The target is N-formylglutamate amidohydrolase from Hyphomicrobiaceae.

Target sequence: MEKPLLLIGIHRDERPFGDRLAQLLGARCDLLRVENGLDNANPTPDGEFHYRIRHTEMYRQVLQQLHRRTGPVIDIHTGLNERGRCADIYCQSEGFLSCLDRALVARPPAGGKARGDVRRVKIVPHEANESRAVAEPGSRPVVWTYIPEAVWRNPHFLYIGIEVFLAAPGPGSEADHAYARDLVLLCADCSAHLEDRRPCLGTGA

Starting minibinder: MRRADALREGDLAAFDRMSREELVEAVSELRGEERFVIRLSRDQLRALNEVLSRMLDTHRFSLKEEPDGTYRLYARRRKE

Modelled complex:
């Protein structure tokens, strides 16, 4: 199994957090560090389409550097949440997310506040998201994204998005980095047992 | 006159008369094209944001602001 690849710096202001996390993970992950990331994470309405053009092209450029990769790609982002440390984890694979559901109970990340502080969300195509208005109660939370399908639905590697919410802007604390490290390692473990992409690897093996 | 022609011509009155369904249809006509260039006001760009964003999977865009505050949108179908 090829090592997980840590993708950092899609948004420039989030790269210092990613750098600290990458240092902490060391040789456990390969690293793709975006040098000229996006400098606008919250566009005004007038700038929204311009932002989406750049966001799409950024990921298409990243995809060219991921050619022939088979190990999981773990895309690191940060957000702000005044109420404390929490995270969202995004993936198209229900098998992966179900593994995370169990793994988070068995091995909660360091410094987490509660079991529900890590949300596991399925990435769906835009059209499928529109039909969610009739979805069953209690179903998996879903989201659509402007990240190109060639990235999040890539046939060769598993795309995993992690957004770690920090209490303040900046590179995060050592506790934030340990929290993110534990999440990355849980994601790596669950990706190694992914049924959706490699049924011959088997669940439970 | 096709609705896509109004977008190419920057006909603000025709644009304002279009329902959301008509805008989607006009943009759908553009989705079939290999290349196009349209001129848009700021308000038109804002109104078309979601519809044009759905084309990012099929087209590569470049957006230029003109000296008069309008925009020129260049589009090219992605290879593959």
């Amino acid at each position: 199994m090829e090592k997980p690849l840590l993708l950092i710096g899609i948004h420039r202001d989030e790269r210092p957090f990613g750098d600290r996390l990458a240092q902490l993970l060391g040789a456990r992950c390969d690293l793709l560090r975006v040098e000229n990331g996006l400098d606008n994470a919250n566009p005004t309405p007038d700038g929204e389409f311009h932002y989406r053009i750049r966001h799409t092209e950024m990921y298409r450029q990243v995809l060219q550097q991921l050619h022939r990769r088979t190990g999981p790609v773990i895309d690191i982002h940060t957000g702000l949440n005044e109420r404390g440390r929490c995270a969202d984890i995004y993936c198209q694979s229900e098998g992966f997310l179900s593994c995370l559901d169990r793994a988070l109970v068995a091995r909660p990340p360091a410094g987490g506040k509660a079991r529900g502080d890590v949300r596991r969300v399925k990435i769906v195509p835009h059209e499928a998201n529109e039909s969610r208005a009739v979805a069953e109660p209690g179903s998996r939370p879903v989201v659509w994204t402007y990240i190109p399908e060639a990235v999040w639905r890539n046939p060769h590697f598993l795309y995993i998005g992690i957004e770690v919410f920090l209490a303040a802007p900046g590179p995060g604390s050592e506790a934030d980095h340990a929290y993110a490290r534990d999440l990355v390692l849980l994601c790596a473990d669950c990706s190694a047992h992914l049924e959706d992409r490699r049924p011959c690897l088997g669940t439970g093996a | 006159m096709r609705r896509a022609d109004a977008l190419r011509e920057g006909d603000l009155a025709a644009f304002d008369r279009m329902s959301r369904e008509e805008l989607v249809e006009a943009v759908s006509e553009l989705r079939g094209e290999e290349r196009f260039v349209i001129r848009l006001s700021r308000d038109q760009l804002r109104a078309l944001n979601e519809v044009l964003s759905r084309m990012l999977d099929t087209h590569r865009f470049s957006l230029k602001e003109e000296p008069d505050g309008t925009y020129r949108l260049y589009a090219r179908r992605r290879k593959e």

All structures and outcomes here are computed predictions, and none has been measured.

The first trial makes N49->K and S53->W in the starting binder, our initial reference, and is predicted to bind far worse. Binder N49 only grazes target E48, F49 and R52, while binder S53 rests against target Y146. The variant cannot be placed reliably. Tryptophan may be too bulky here, or lysine may be repelled by target R52.

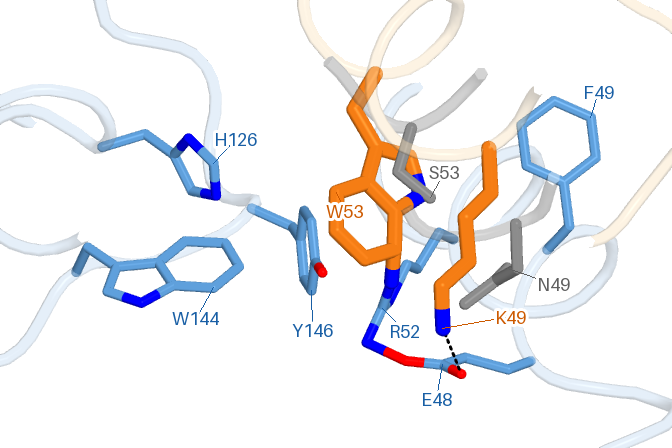
Binder S53->W and N49->K, with old side chains in gray, new ones in orange, and target residues including F49, R52 and Y146 in blue. Each close-up shows one of several predicted models, with close polar atoms joined by dashes; the description keeps to bonds found in a majority of the models.

Next, D57->N with L63->K is predicted to destabilize the complex greatly. In the reference, binder D57 lies near the like charge of target E149, and binder L63, on strand 2, packs against target H50. No dependable arrangement emerges for the variant. Removing a repulsion ought to help, which casts suspicion on the lysine, though the pair does not separate their effects.

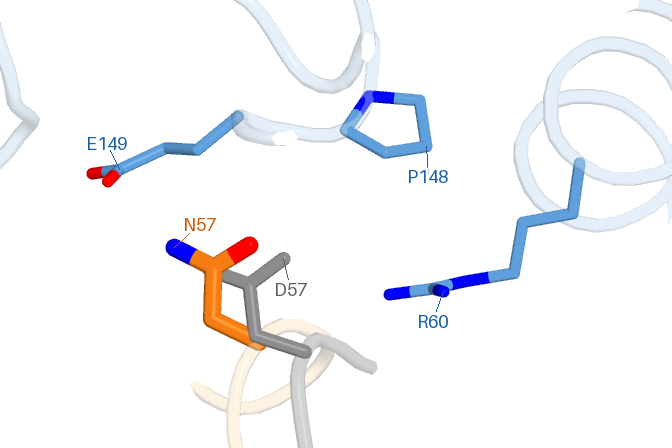
Binder D57->N, overlaid on the reference pose, near target R60, P148 and E149.

The combination of D43->E and L63->V is predicted to bind better and becomes the reference. Binder position 43 has no lasting contact either way. At 63, valine keeps leucine's contact with target H50 and adds target F49, while binder S53 gains contact with target R52. The shorter side chain may let the strand settle closer.

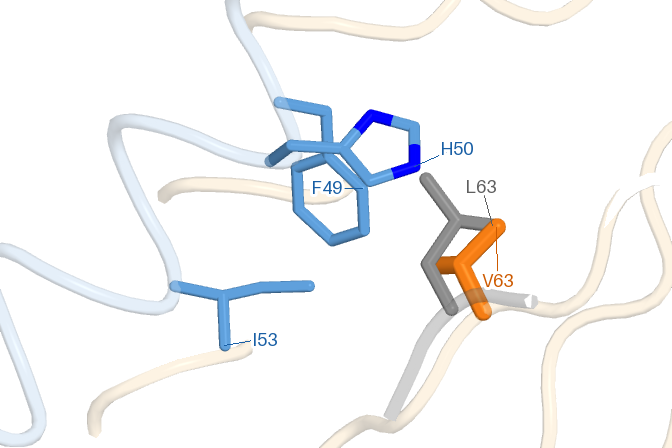
Binder L63->V beside target F49, H50 and I53.

With R31->F in helix 3 and M55->R in helix 4, the design is much less likely to bind, by the model. Neither position holds a target contact before or after, so any effect seems indirect. Elsewhere, binder N49 loses its hydrogen bond to the backbone of target F49, and binder E50 loses one to target H126, suggesting that helix 4 shifts.

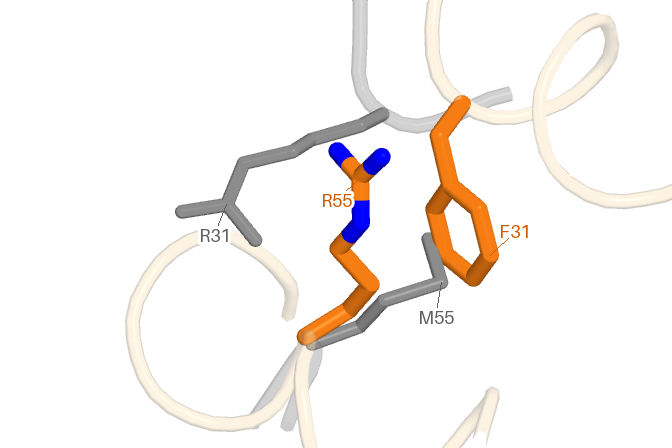
Binder R31->F and M55->R, with no target residue near enough to draw.

Pairing R42->E with L52->I, both in helix 4, is computed to be highly unfavorable. Binder R42 lies against target D46 and binder L52 against target F49, but the variant's position is uncertain. Glutamate would bring a negative charge beside an aspartate, and isoleucine, branched near the backbone, may fit the aromatic ring less well.

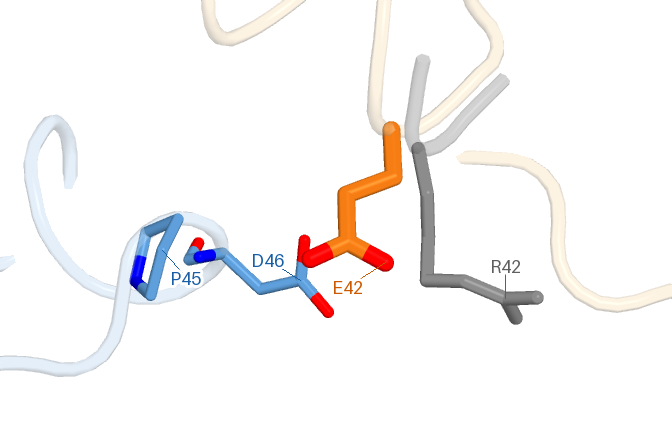
Binder R42->E, superimposed on the reference pose, beside target P45 and D46.

A trial of F61->M and R78->D is predicted to bind much worse. Binder F61, on strand 2, covers target F49 and I53. Binder loop residue R78 forms a salt bridge with target E57, despite lying against the positive target R60. The model finds no convincing complex afterward, plausibly because methionine gives up the broad ring and aspartate turns the salt bridge into a repulsion.

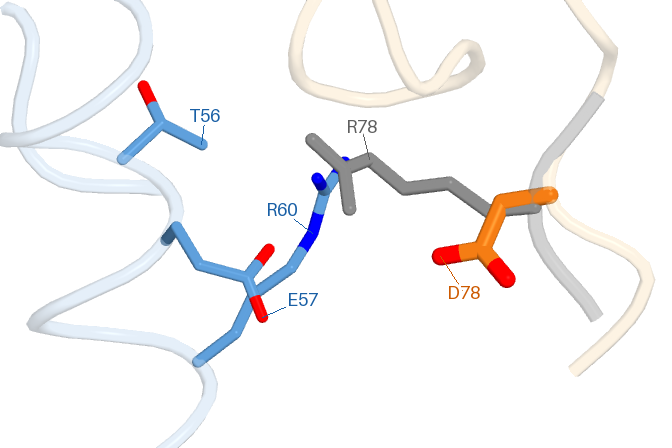
Binder R78->D with target T56, E57 and R60.

Together, R54->I and E80->R are predicted to destabilize the complex severely. Binder R54, in helix 4, leans on target H126, and the binder's terminal E80 pairs with target R60. The new contacts cannot be assigned with confidence. Reversing the terminal charge would set two arginines together, although isoleucine may contribute too.

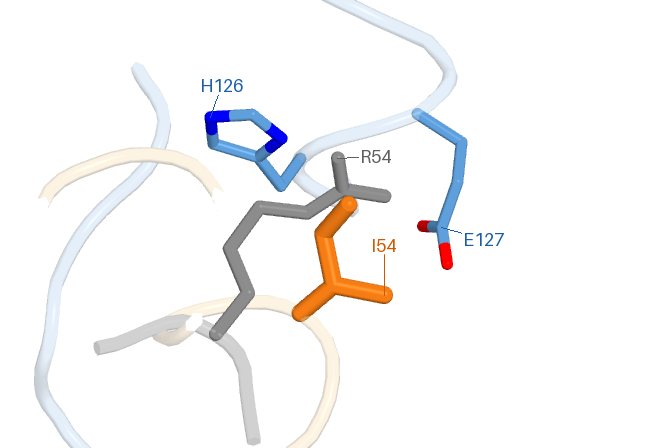
Binder R54->I near target H126 and E127.

The helix 4 changes R46->N and L52->F make binding far less likely, by the model. Binder R46 touches target P45 and forms a salt bridge with target D46, while binder L52 meets target F49. The variant has no well-defined placement. Asparagine cannot supply the charge, and phenylalanine may crowd a space that suits leucine.

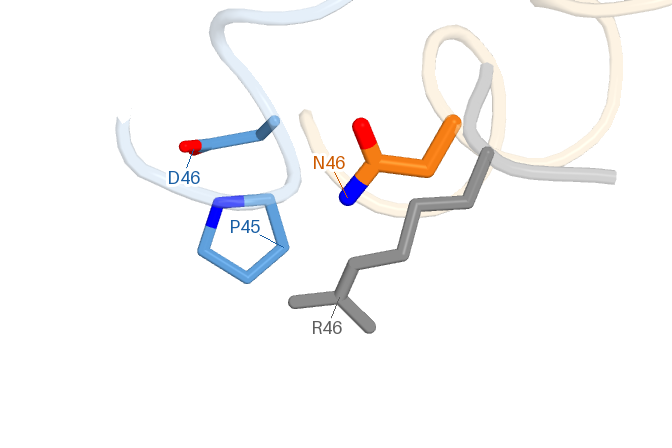
Binder R46->N next to target P45 and D46.

Introducing N49->I and Y71->I is predicted to stabilize the complex, and both are carried forward. Binder N49 hydrogen-bonds to target E48 and the backbone of target F49, whereas isoleucine packs across target E48, F49 and R52. On strand 3, binder position 71 gives up its contact with target H50.

Neighbors adjust as well: binder E50 trades its hydrogen bond to target H126 for one to target Y146 and a salt bridge with target R52, which now also hydrogen-bonds to binder S53. Isoleucine probably suits this patch because the carbon stems of charged residues, together with an aromatic ring, offer a nonpolar surface.

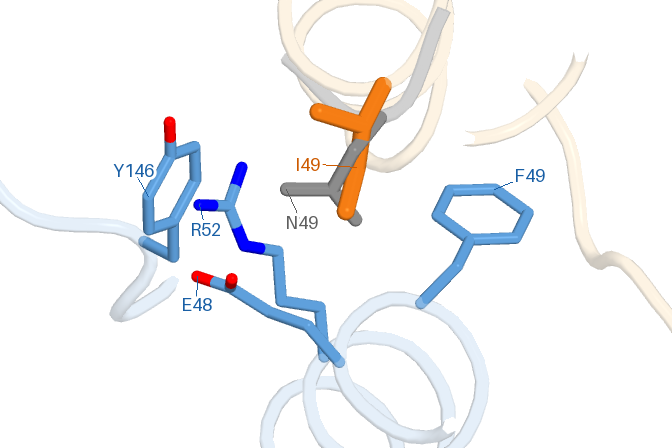
Binder N49->I among target E48, F49, R52 and Y146.

Combining S53->Q with the reversion V63->L is computed to be very unfavorable. Binder S53 hydrogen-bonds to target R52 while nestling against target Y146, and binder V63 touches target H50. The variant does not dock convincingly. Since the starting design accommodates leucine at 63, a likelier cause is that glutamine overfills the space at 53.

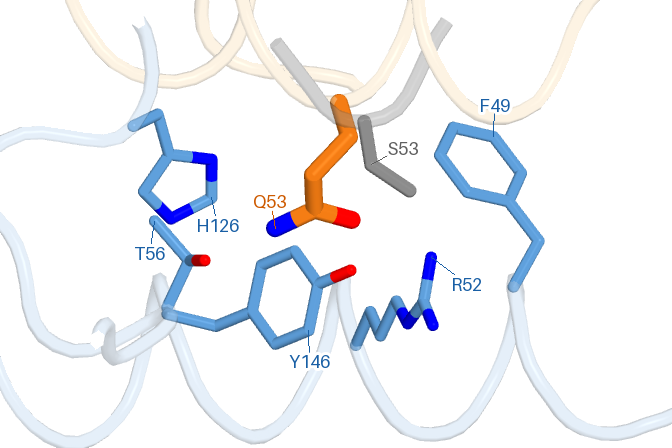
Binder S53->Q with target residues including R52, T56 and Y146.

The design carrying R54->V and L56->F is predicted to bind far worse. In the reference, binder R54 contacts target H126 and pairs with target E130, and binder L56 sits among target F49, R52 and I53. No trustworthy contacts are available for the variant. Valine cannot keep the salt bridge, and a rigid ring at 56 may wedge the helices apart.

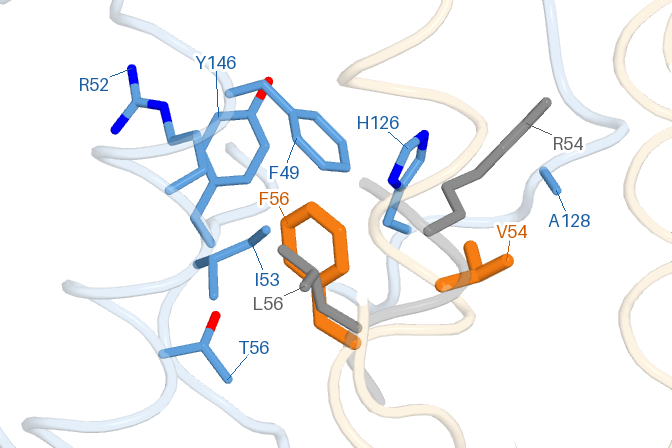
Binder L56->F and R54->V with target residues including F49, R52, I53 and H126.

The pair V37->T and V63->D is computed to be favorable and gives the new reference. Binder position 37, on strand 1, makes no persistent target contact in either form. At 63, aspartate retains valine's packing against target H50, adds a hydrogen bond to it and reaches target I53. A short acceptor is a natural partner for histidine, so this change probably explains the gain, though it is not tested alone.

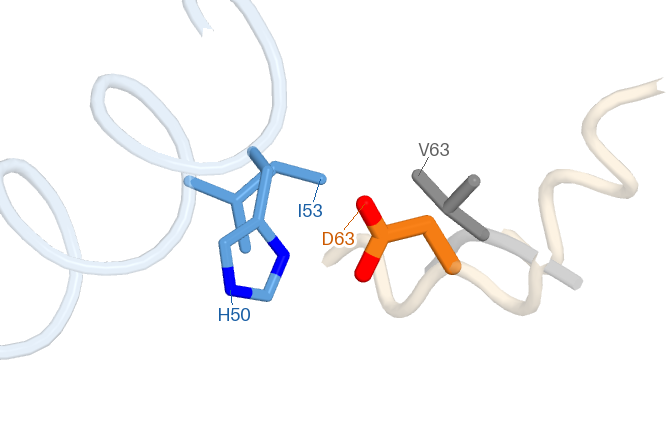
Binder V63->D beside target H50 and I53.

On strands 2 and 3, F61->W and L73->F are predicted to destabilize the complex. Tryptophan touches target F49 and I53 just as phenylalanine does. Binder position 73 keeps target F49 and gains target I53, but binder D63 loses its own contact with I53. The larger rings may be displacing a useful neighbor.

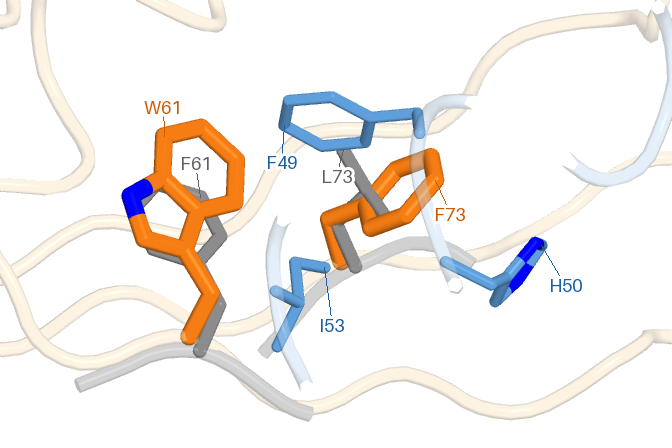
Binder F61->W and L73->F facing target F49, H50 and I53.

Making V24->A and I49->E leaves the design much less likely to bind, by the model. Binder position 24, in helix 3, has no regular target contact before or after. Glutamate at 49 still touches target E48 and F49, but loses target R52 and puts a negative charge beside E48. The salt bridge from binder E50 to target R52 also disappears, so repulsion may be disturbing the whole patch.

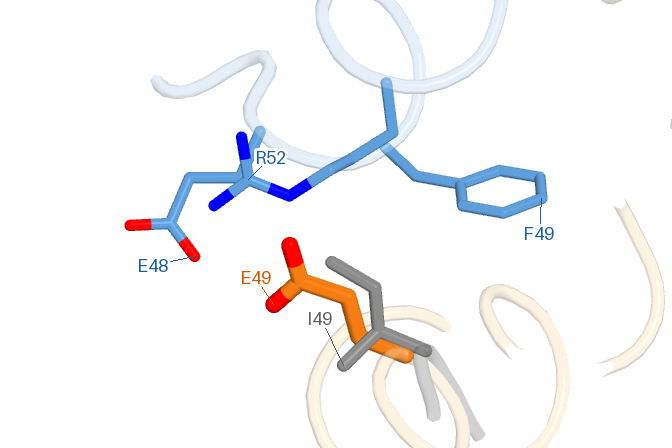
Binder I49->E with target E48, F49 and R52.

When R42->N accompanies L73->F, the design is predicted to bind worse. Asparagine preserves arginine's contact with target D46, though without the complementary charge. Binder F73 again adds target I53 to its contact with target F49, and binder D63 again loses I53. The repeated pattern suggests crowding by F73 without proving it.

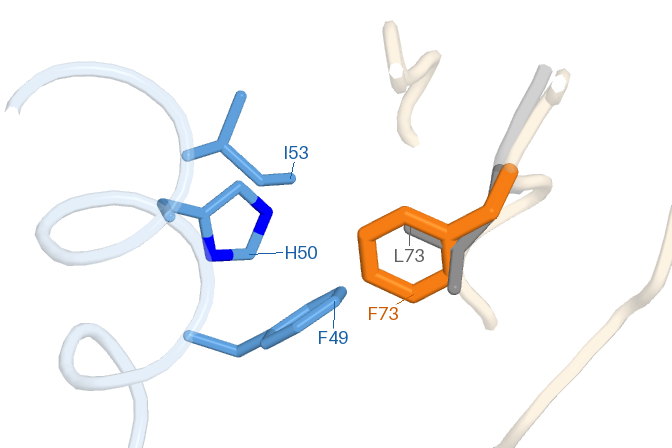
Binder L73->F near target F49, H50 and I53.

The changes R46->Q and R54->T are computed to be about neutral, and the reference stays. Binder position 46 exchanges its salt bridge with target D46 for a hydrogen bond to the backbone of target P45. Binder R54 only brushes target H126 in this reference, while threonine rests on target A128. The new contacts may roughly repay what is lost.

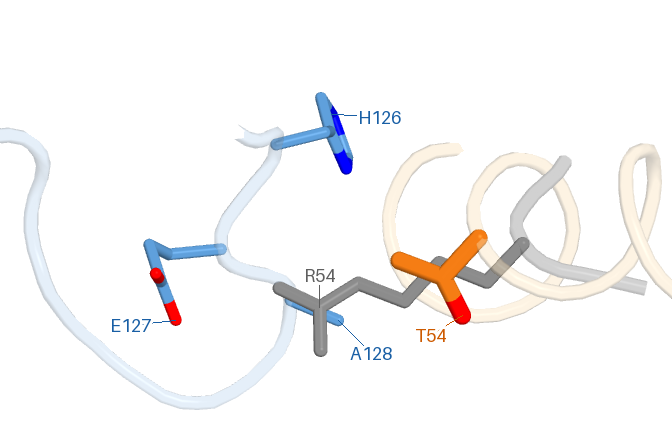
Binder R54->T alongside target H126, E127 and A128.

Applying L56->I and D57->Y is predicted to destabilize the complex sharply. At binder position 56, isoleucine keeps target F49 and R52 but contacts T56 in place of I53. Binder D57 has a backbone hydrogen bond with target R60, whereas tyrosine merely skims target T145. Either the shifted packing or the lost bond could be responsible.

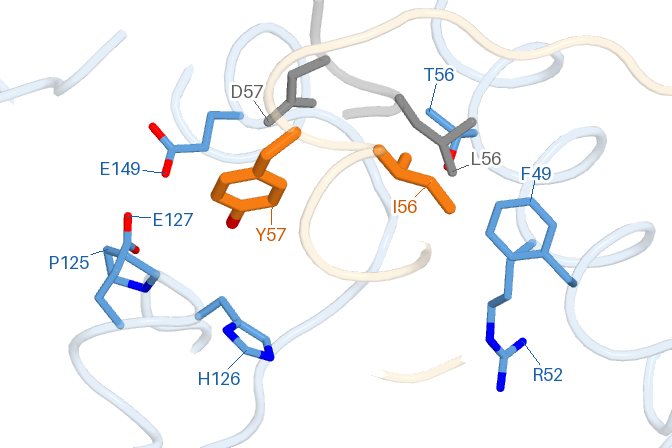
Binder L56->I and D57->Y with target residues including F49, R52, T56 and E149.

The best design overall carries V37->T, D43->E, N49->I, L63->D and Y71->I, and is predicted to bind far better than the start, with a confidently modelled interface.

Final sequence: MRRADALREGDLAAFDRMSREELVEAVSELRGEERFTIRLSREQLRALIEVLSRMLDTHRFSDKEEPDGTIRLYARRRKE

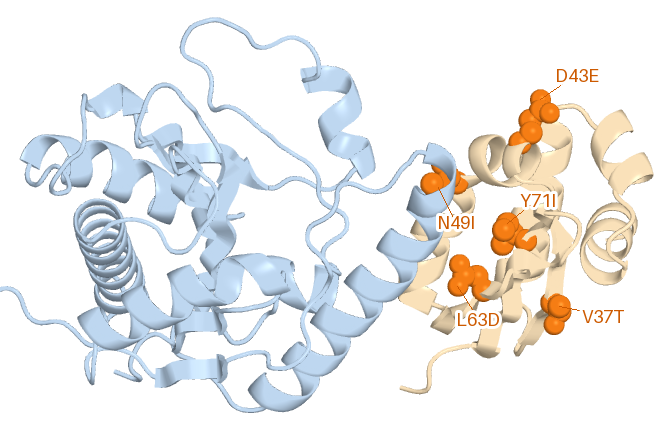
The final complex, with the target in pale blue, the binder in pale orange and side chains that differ from the start as orange spheres.

For this target, the predictions favor a closely fitted nonpolar surface around target F49 and I53, supplied by binder L45, I49, L52 and L56 on helix 4 and F61 and L73 on the strands. Binder position 49 does best with isoleucine, while variants carrying either charge there fare poorly. Target R52 and Y146 are well served by an acidic residue at binder position 50 and a small hydrogen-bonding one at 53, and target H50 by a short acceptor such as aspartate at binder position 63.

Around this core, the predictions favor complementary charge: binder R42 and R46 by target D46, and binder R60 and R78 by target E57. Binder D57 adds a backbone hydrogen bond, and glutamine appears tolerable at binder position 46. They argue against acids at binder positions 42 and 78, extra bulk at 52, 53, 56, 61 and 73, and isoleucine in place of leucine at 52 and 56, though each of these lessons is inferred from changes made in pairs.